# An antibody Fv against a RelE/StbE family toxin

The target was an mRNA interferase toxin of the RelE/StbE family, part of a type II toxin-antitoxin system from the Parcubacteria group.

Target sequence: MRFRTHPVFDKEYAKLRAGEKMRFKIRRELFLKEPFHPLLHTHPLQGKYDGYWSINVGGNLRALYKYETSDSIVFSKIGTHHELFGS

Starting antibody, heavy and light variable domains: VH: QVQLVESGPEMRKPGESLKISCKTSGYTSTNKWIAWVRQLPGKGLQWMGIIYPDPSITRYHPSVQGHVTMSTDSSLTTAYLQWSSLKASDTGIYYCARNDLEDLRYLAFGSWGQGTLVTVSS VL: DIQLTQSPDSLAVSLGERATINCKSSQSLLYPDSGKNALAWYQHKSGQPPKLLFFWNSPPNSGVSDRFSGSGSGTDFTLTIDNLQAEDVALYYCQHSWNGLANFGQGTKLEIK

In silico complex, binder last:
Amino acid sequence: MRFRTHPVFDKEYAKLRAGEKMRFKIRRELFLKEPFHPLLHTHPLQGKYDGYWSINVGGNLRALYKYETSDSIVFSKIGTHHELFGS
Amino acid sequence: QVQLVESGPEMRKPGESLKISCKTSGYTSTNKWIAWVRQLPGKGLQWMGIIYPDPSITRYHPSVQGHVTMSTDSSLTTAYLQWSSLKASDTGIYYCARNDLEDLRYLAFGSWGQGTLVTVSS
Amino acid sequence: DIQLTQSPDSLAVSLGERATINCKSSQSLLYPDSGKNALAWYQHKSGQPPKLLFFWNSPPNSGVSDRFSGSGSGTDFTLTIDNLQAEDVALYYCQHSWNGLANFGQGTKLEIK
Repeated sequence: MRFRTHPVFDKEYAKLRAGEKMRFKIRRELFLKEPFHPLLHTHPLQGKYDGYWSINVGGNLRALYKYETSDSIVFSKIGTHHELFGS
Repeated sequence: QVQLVESGPEMRKPGESLKISCKTSGYTSTNKWIAWVRQLPGKGLQWMGIIYPDPSITRYHPSVQGHVTMSTDSSLTTAYLQWSSLKASDTGIYYCARNDLEDLRYLAFGSWGQGTLVTVSS
Repeated sequence: DIQLTQSPDSLAVSLGERATINCKSSQSLLYPDSGKNALAWYQHKSGQPPKLLFFWNSPPNSGVSDRFSGSGSGTDFTLTIDNLQAEDVALYYCQHSWNGLANFGQGTKLEIK
């Protein structure tokens, strides 16, 4: 699995605390090896984020991504569940 | 109701190609995981792999990785299982099945096709 | 890779009695965050597609008799069929889920004694 990041993701990522950045890096590596590992709770989104997928990156932090191909993805957003979904 | 209707029985010789189909119908979502499960003679059920139609995401059992290809049509209503070169050991019954669970950490197949008998002999 | 081992490979049980089938996993199937086990049970009768009986510790699927029940957690699971009927003659399989992959146990053949 290959990845890149969207400029919007990069802005949101830059605002994270160092611990949150570290958790994302660890979960990113898990995702690239085992994309449906239970800890990630990988799932497709609907409505506002139709065509996007979500992974859990620790606590309330979520990373949203889209597939470019079956083997490549773009991390598109990162934030708390509340920041992304309003709850 | 979701229904899965598979293509009819097939007879082939070793080395020949084959593509079998599984057509889904119903009024609900068409973009769900479709699994292929086979039963070889004298053996139990063997999970072969799973496809999420759009985006096309495939996961193969290691025993069939590189030997079969799973795909779907553009309407996401028909799943395919394809061999470029059949072996006599591919003789068996091939089922398609659908996972309707929303939590993708769990796979449980509640809807099944009737099965396709594939016979490969010289 | 997660291995499922069923026992026994076959059993014969008298009509009206209880059948018990065990499934053991090489690693825990309990997901701590949900409290649910990634395990399902299937019935496979000759000439028919497999039928999902139930998954996790949920009630039997729609169209499954109350006579079927599942128990266990982690690595050890049991399918129980009470008041055995002739239509229960079948092969029975447990199935796990992990990382978008699934595997079946080797199956258990249930016959009338």

The site combined loop residues Phe36, His37, His41, His43 and Pro44 with helical Pro38 and the strand residues Trp53 and Tyr67. Here and below, target residues have no prefix, while antibody residues carry H: or L: and are numbered sequentially along each chain. All structures and outcomes were model predictions, untested by experiment.

Each mutant was built on the current lead, initially the starting antibody, and compared with it. Only mutants expected to bind more strongly were carried forward.

## The heavy-chain loops and CDR-L1

H:p.Tyr52Ile/L:p.Tyr31Arg was expected to be a much weaker binder. In the current lead, H:Tyr52 lay against Pro44 and Trp53, and L:Tyr31 against Pro38. Aromatic rings offer broad faces for proline to rest on, and this mutant gave up both rings. It yielded no reliable model of the complex, so the cost could not be assigned to either change.

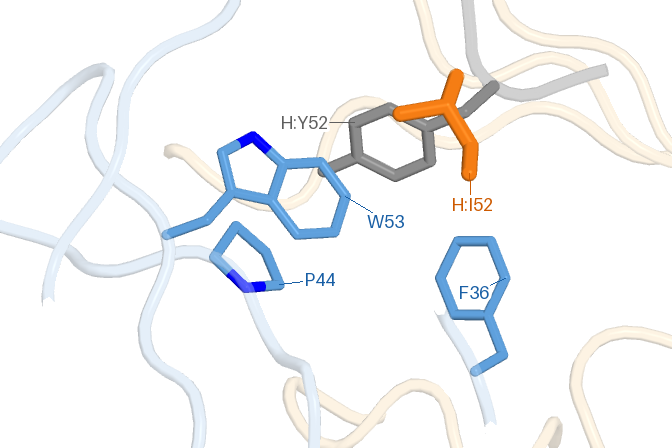
H:p.Tyr52Ile near Phe36, Pro44 and Trp53, with the old side chain gray, the new one orange and target residues blue. Throughout, dashed lines are the polar contacts of just the one model drawn; the text follows the consensus of the predictions, so the two can differ.

For H:p.Arg59Trp/H:p.Arg105Asn, the prediction was also a much weaker binder. H:Arg59 had only grazed Pro35 and Phe36, whereas H:Arg105 in CDR-H3 had packed against Pro38 and His41. Asparagine may have been too short, or tryptophan too bulky, but the mutant's placement was too uncertain to tell.

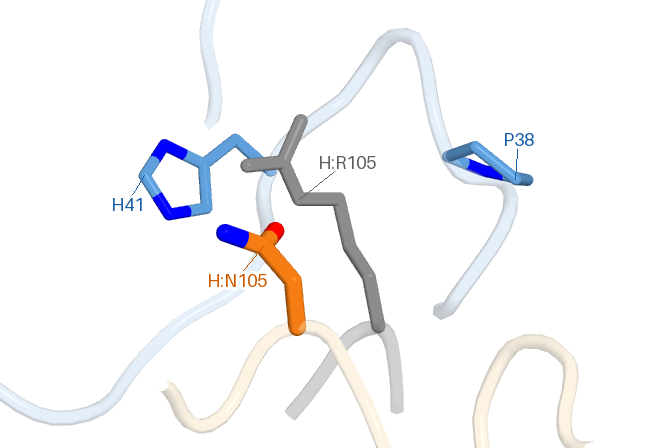
H:p.Arg105Asn beside Pro38 and His41, with the mutant laid onto the earlier design's pose.

H:p.Pro55Met/L:p.Tyr31Phe was likewise expected to bind far more weakly. It replaced the rigid proline touching Tyr67 with a flexible side chain and removed the hydroxyl from the ring beside Pro38. No dependable pose emerged to show which mattered.

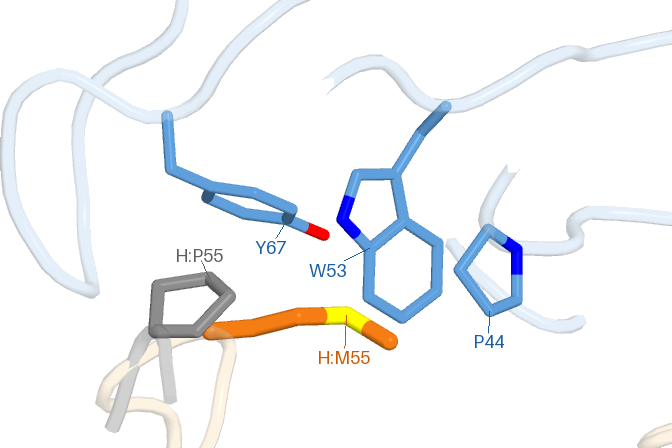
H:p.Pro55Met near Pro44, Trp53 and Tyr67, with the mutant superimposed on the earlier design's pose.

H:p.Leu104Asn was expected to be a stronger binder and became the current lead. Leucine had simply packed against Pro44. Asparagine kept that contact and added a hydrogen bond to the Pro44 backbone. An amide of roughly leucine's size probably suited a spot offering both a nonpolar ring and a backbone carbonyl.

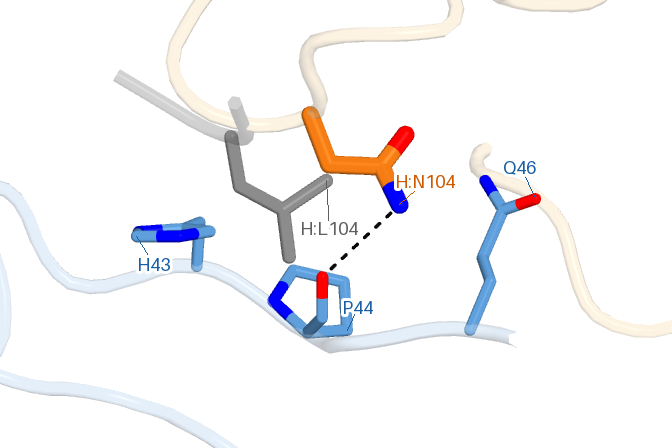
H:p.Leu104Asn beside His43, Pro44 and Gln46, with the old binder laid onto the new pose.

With H:p.Pro55Arg/L:p.Tyr31Asn, a much weaker binder was predicted. H:Pro55 had still touched Tyr67, and L:Tyr31 had by now settled against His41. Both ring contacts were handed to polar side chains, plausibly poorer packing partners, although no trustworthy pose was available to confirm this.

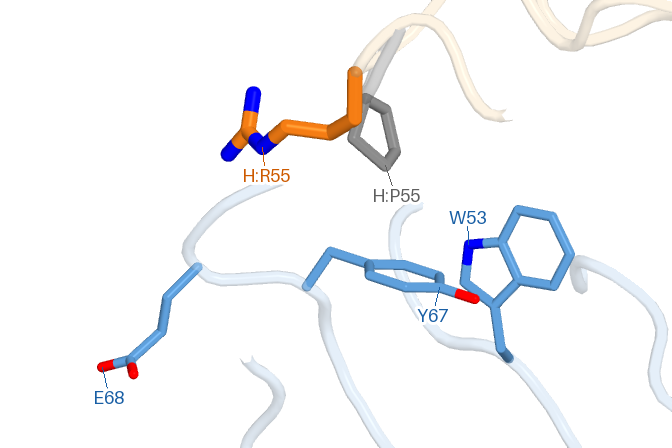
H:p.Pro55Arg near Trp53, Tyr67 and Glu68.

H:p.Tyr52Val/H:p.Pro55Tyr was expected to be a weaker binder. The new H:Tyr55 kept the Tyr67 contact, reached Glu68 and Thr69, and hydrogen-bonded to the Glu68 backbone. However, H:Val52 touched Trp53 without reaching Pro44, and L:Asn99 lost its packing on Pro38. The gains at the edge of the site apparently did not offset these losses.

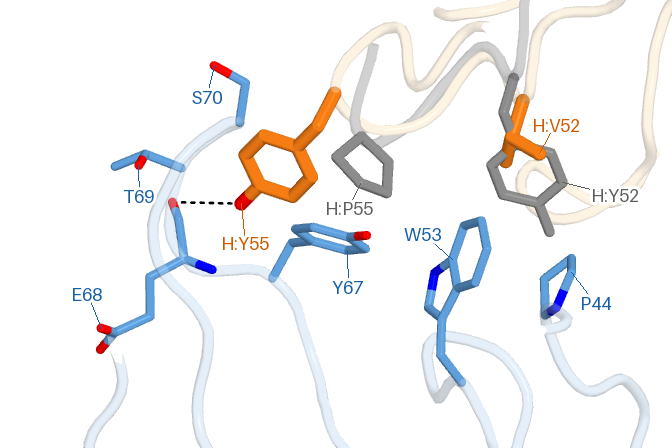
H:p.Tyr52Val/H:p.Pro55Tyr with Pro44, Trp53 and the stretch from Tyr67 to Ser70.

A much weaker binder was expected from H:p.Tyr52Asn/H:p.Asn104Ser. Both changes shortened side chains that had met Pro44, putting at risk the tyrosine's packing there and on Trp53, along with the asparagine's backbone hydrogen bond. The resulting complex could not be modelled with confidence.

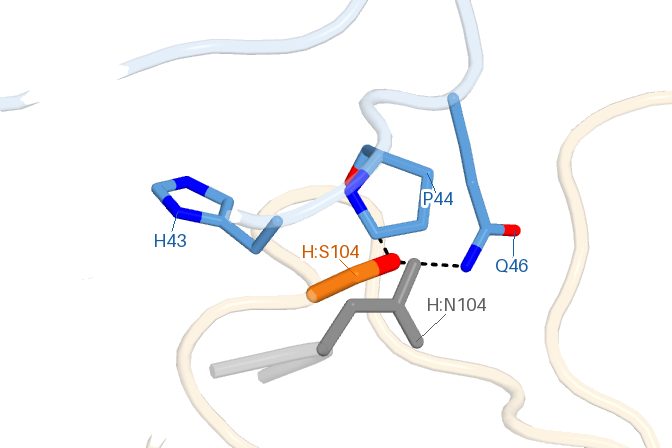
H:p.Asn104Ser beside His43, Pro44 and Gln46.

## The surface around Phe36, Pro38 and His41

H:p.Arg59Phe/L:p.Ser34Gly was expected to be a comparable binder and was not kept. Phenylalanine packed on Phe36, as arginine did in the current lead, suggesting that the ring added little over arginine's hydrocarbon stem. Neither serine nor glycine at L:34 made steady contact with the target.

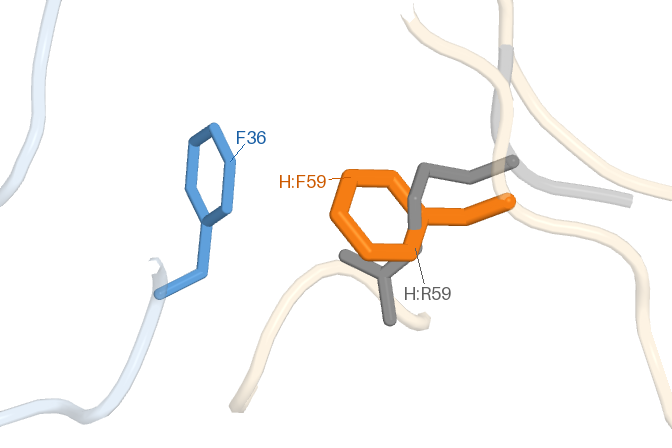
H:p.Arg59Phe against Phe36.

H:p.Tyr52Ile/H:p.Tyr106His was predicted to be a far weaker binder. H:Tyr106 had no consistent target contact at this stage, so suspicion fell on losing the H:Tyr52 ring from Pro44 and Trp53. Without a credible pose, an indirect effect on CDR-H3 remained possible.

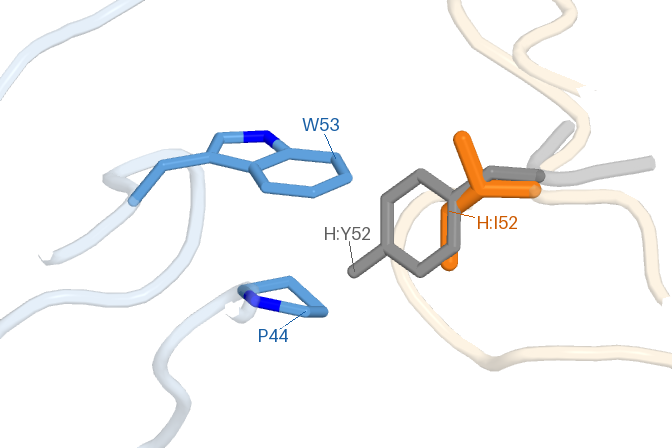
H:p.Tyr52Ile beside Pro44 and Trp53.

The mutant H:p.Ser56Asn/L:p.Gly100Tyr was expected to be a stronger binder, and both changes entered the current lead. L:Gly100 in CDR-L3 had barely reached Phe36, but tyrosine packed against Phe36, His43 and Pro44. H:Ser56 had brushed Ser70, and its replacement made no steady contact. Filling the space beside Phe36 was the likelier explanation, though it was not tested alone.

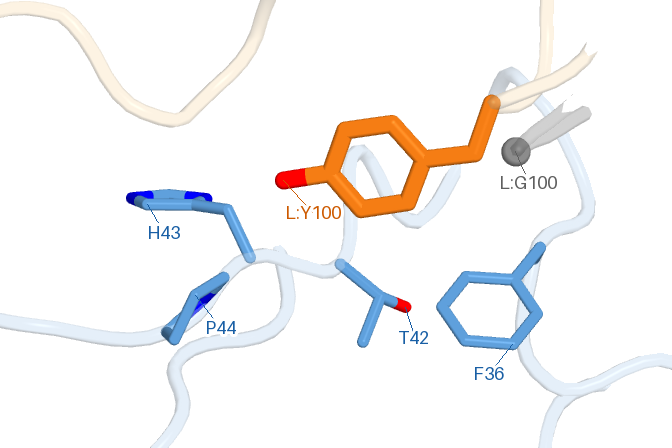
L:p.Gly100Tyr with Phe36, Thr42, His43 and Pro44.

Reversing a charge with H:p.Arg105Glu gave what was expected to be a weaker binder. Glutamate packed on His41 and His43 just as arginine had, and the differences appeared elsewhere. L:Asp33 gained a salt bridge with Arg62 but lost its hydrogen bond to His41, while L:Trp98 came away from Pro38. The new negative charge may have unsettled the neighboring light-chain contacts.

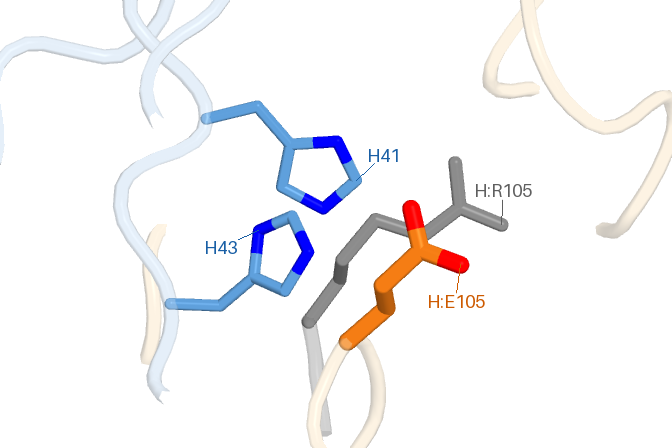
H:p.Arg105Glu beside His41 and His43.

H:p.Arg59Asn/H:p.Tyr106Arg was expected to be a much weaker binder. H:Asn59 preserved the contact with Phe36. H:Tyr106, however, had come to rest on His41, and arginine made no stable contact in its place. H:Arg105 also left His41, and L:Asp33 lost its hydrogen bonds to His41 and Asn56. This pattern suggested that the tyrosine helped organize the contacts around the histidine.

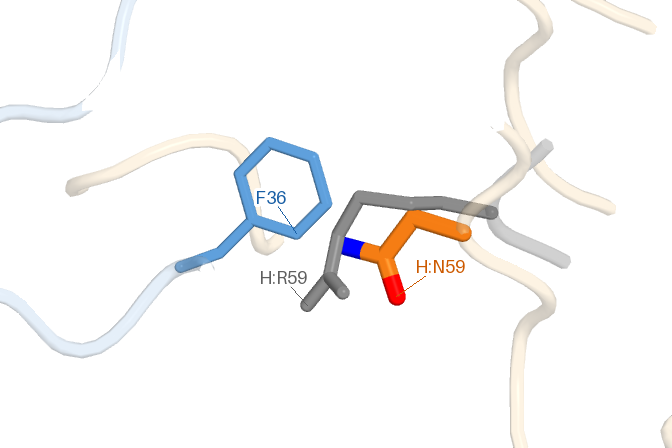
H:p.Arg59Asn against Phe36.

For L:p.Ser34Asp/L:p.Trp98Tyr, the expectation was a stronger binder, and this mutant took over as the current lead. Tyrosine retained tryptophan's packing on Pro38, while aspartate lightly touched His41 where serine had made no steady contact. L:Asn99 lost a hydrogen bond to the Phe36 backbone. These modest differences did not clearly explain the gain.

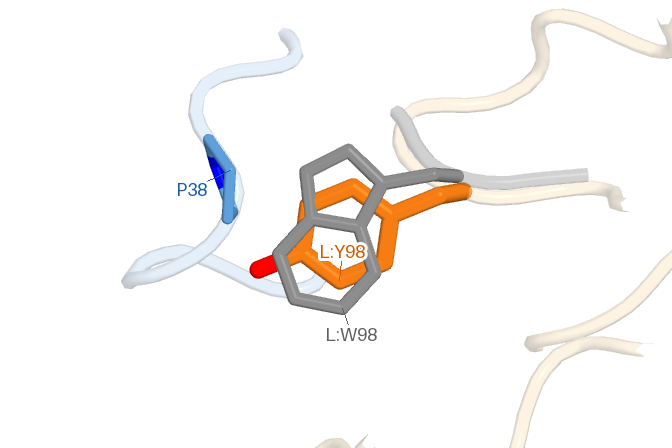
L:p.Trp98Tyr against Pro38.

## The patch around Trp53

H:p.Trp33Leu/L:p.Asp33Thr was predicted to be a weaker binder. H:Trp33 in CDR-H1 had packed on Trp53, whereas leucine met Pro44 instead. Threonine merely grazed His41, without aspartate's hydrogen bonds to His41 and Asn56, and H:Ile57 lost Phe36. A new salt bridge between H:Lys32 and Asp50, and packing of H:Pro55 on Thr69, apparently failed to compensate.

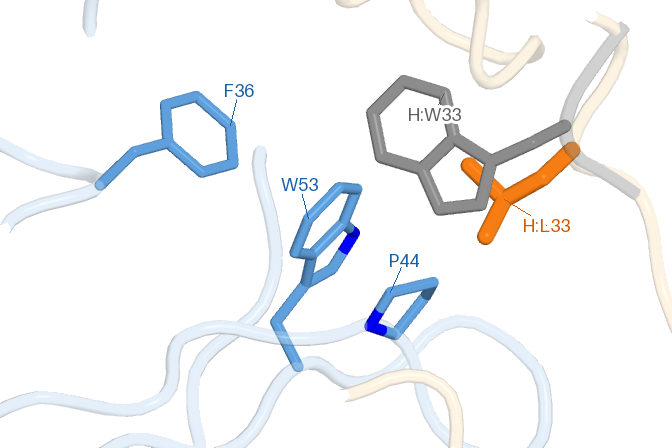
H:p.Trp33Leu among Phe36, Pro44 and Trp53.

H:p.Ile57Leu/L:p.Tyr100Met was expected to be a stronger binder and was adopted as the current lead. Leucine touched Phe36, Trp53 and Tyr67, as isoleucine had. Methionine kept Phe36 but gave up His43 and Pro44, so those tyrosine contacts seemed dispensable. Elsewhere, H:Pro55 gained packing on Ser70, and L:Asp33 on His41. The altered shapes may have let the antibody seat more closely, but neither change could be credited separately.

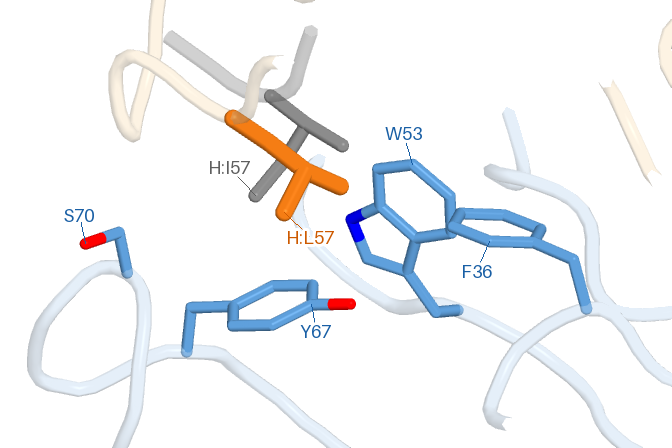
H:p.Ile57Leu with Phe36, Trp53, Tyr67 and Ser70.

Combining H:p.Tyr52Ile/L:p.Tyr98Ile produced an expected much weaker binder. H:Ile52 retained Trp53 but not Pro44, and L:Ile98 no longer held Pro38. H:Trp33 and H:Leu57 both lost Phe36, and H:Arg105 lost His41. New contacts of H:Trp33 with Pro44, H:Pro55 with Thr69 and H:Asp103 with Gln46 suggested that the interface had shifted once the rings were gone.

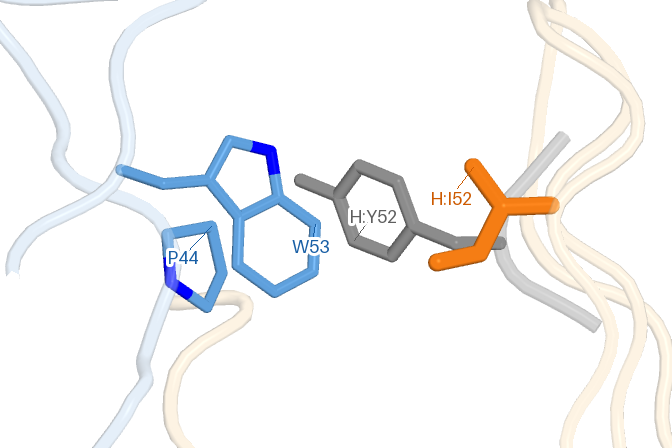
H:p.Tyr52Ile near Pro44 and Trp53.

H:p.Tyr52Gly was expected to be a far weaker binder. It removed the side chain spanning Pro44 and Trp53, and no convincing pose remained. Because this change stood alone, it tied the loss directly to H:52, probably through missing packing and perhaps through added loop flexibility.

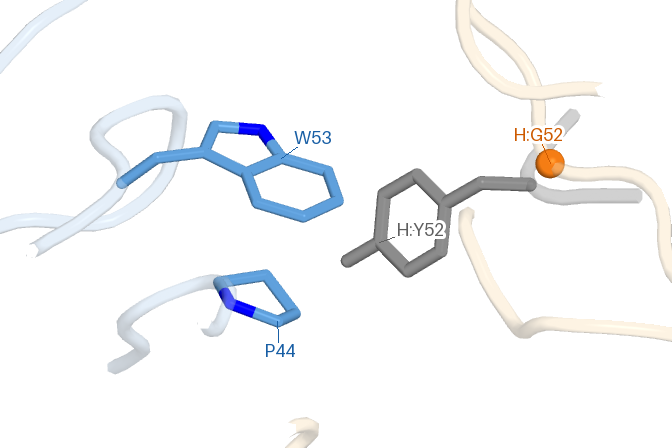
H:p.Tyr52Gly beside Pro44 and Trp53, with the mutant placed on the earlier design's pose.

## The whole interface

The best design carried H:p.Ser56Asn/H:p.Ile57Leu/H:p.Leu104Asn/L:p.Ser34Asp/L:p.Trp98Tyr/L:p.Gly100Met. It was expected to be a much stronger binder than the starting antibody, and its interface was predicted with confidence.

Final sequence: VH: QVQLVESGPEMRKPGESLKISCKTSGYTSTNKWIAWVRQLPGKGLQWMGIIYPDPNLTRYHPSVQGHVTMSTDSSLTTAYLQWSSLKASDTGIYYCARNDLEDNRYLAFGSWGQGTLVTVSS VL: DIQLTQSPDSLAVSLGERATINCKSSQSLLYPDDGKNALAWYQHKSGQPPKLLFFWNSPPNSGVSDRFSGSGSGTDFTLTIDNLQAEDVALYYCQHSYNMLANFGQGTKLEIK

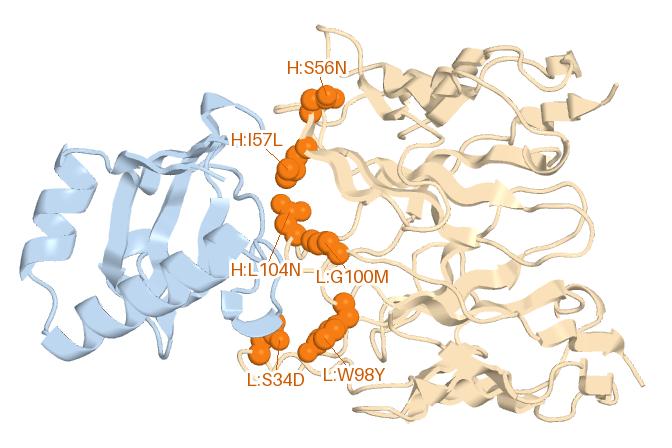
The whole final complex, with the target pale blue, the binder pale orange and side chains that differ from the start as orange spheres.

The predictions favored a broad nonpolar surface over Phe36, Pro44, Trp53 and Tyr67. Tyrosine at H:52 had the clearest support, since every mutant replacing it fared worse. Around it sat tryptophan at H:33, compact proline at H:55 and leucine at H:57. A sizeable side chain such as methionine at L:100 covered Phe36, and Pro38 was met by aromatic rings at L:31 and L:98. Most of these preferences came from paired changes and were correspondingly less certain.

Polar groups were favored at particular spots. Asparagine at H:104 outperformed leucine beside Pro44, although its backbone hydrogen bond was not evident in the final model. His41 was surrounded by H:Arg105, H:Tyr106, L:Tyr31 and L:Asp33, with hydrogen bonds from H:Tyr106 and from the aspartate, which also bonded to Asn56.

The models argued against shrinking H:52, placing an acid at H:105, or trading the packing on Pro38 and Pro44 and the hydrogen bonds at His41 for new contacts at the rim of the site.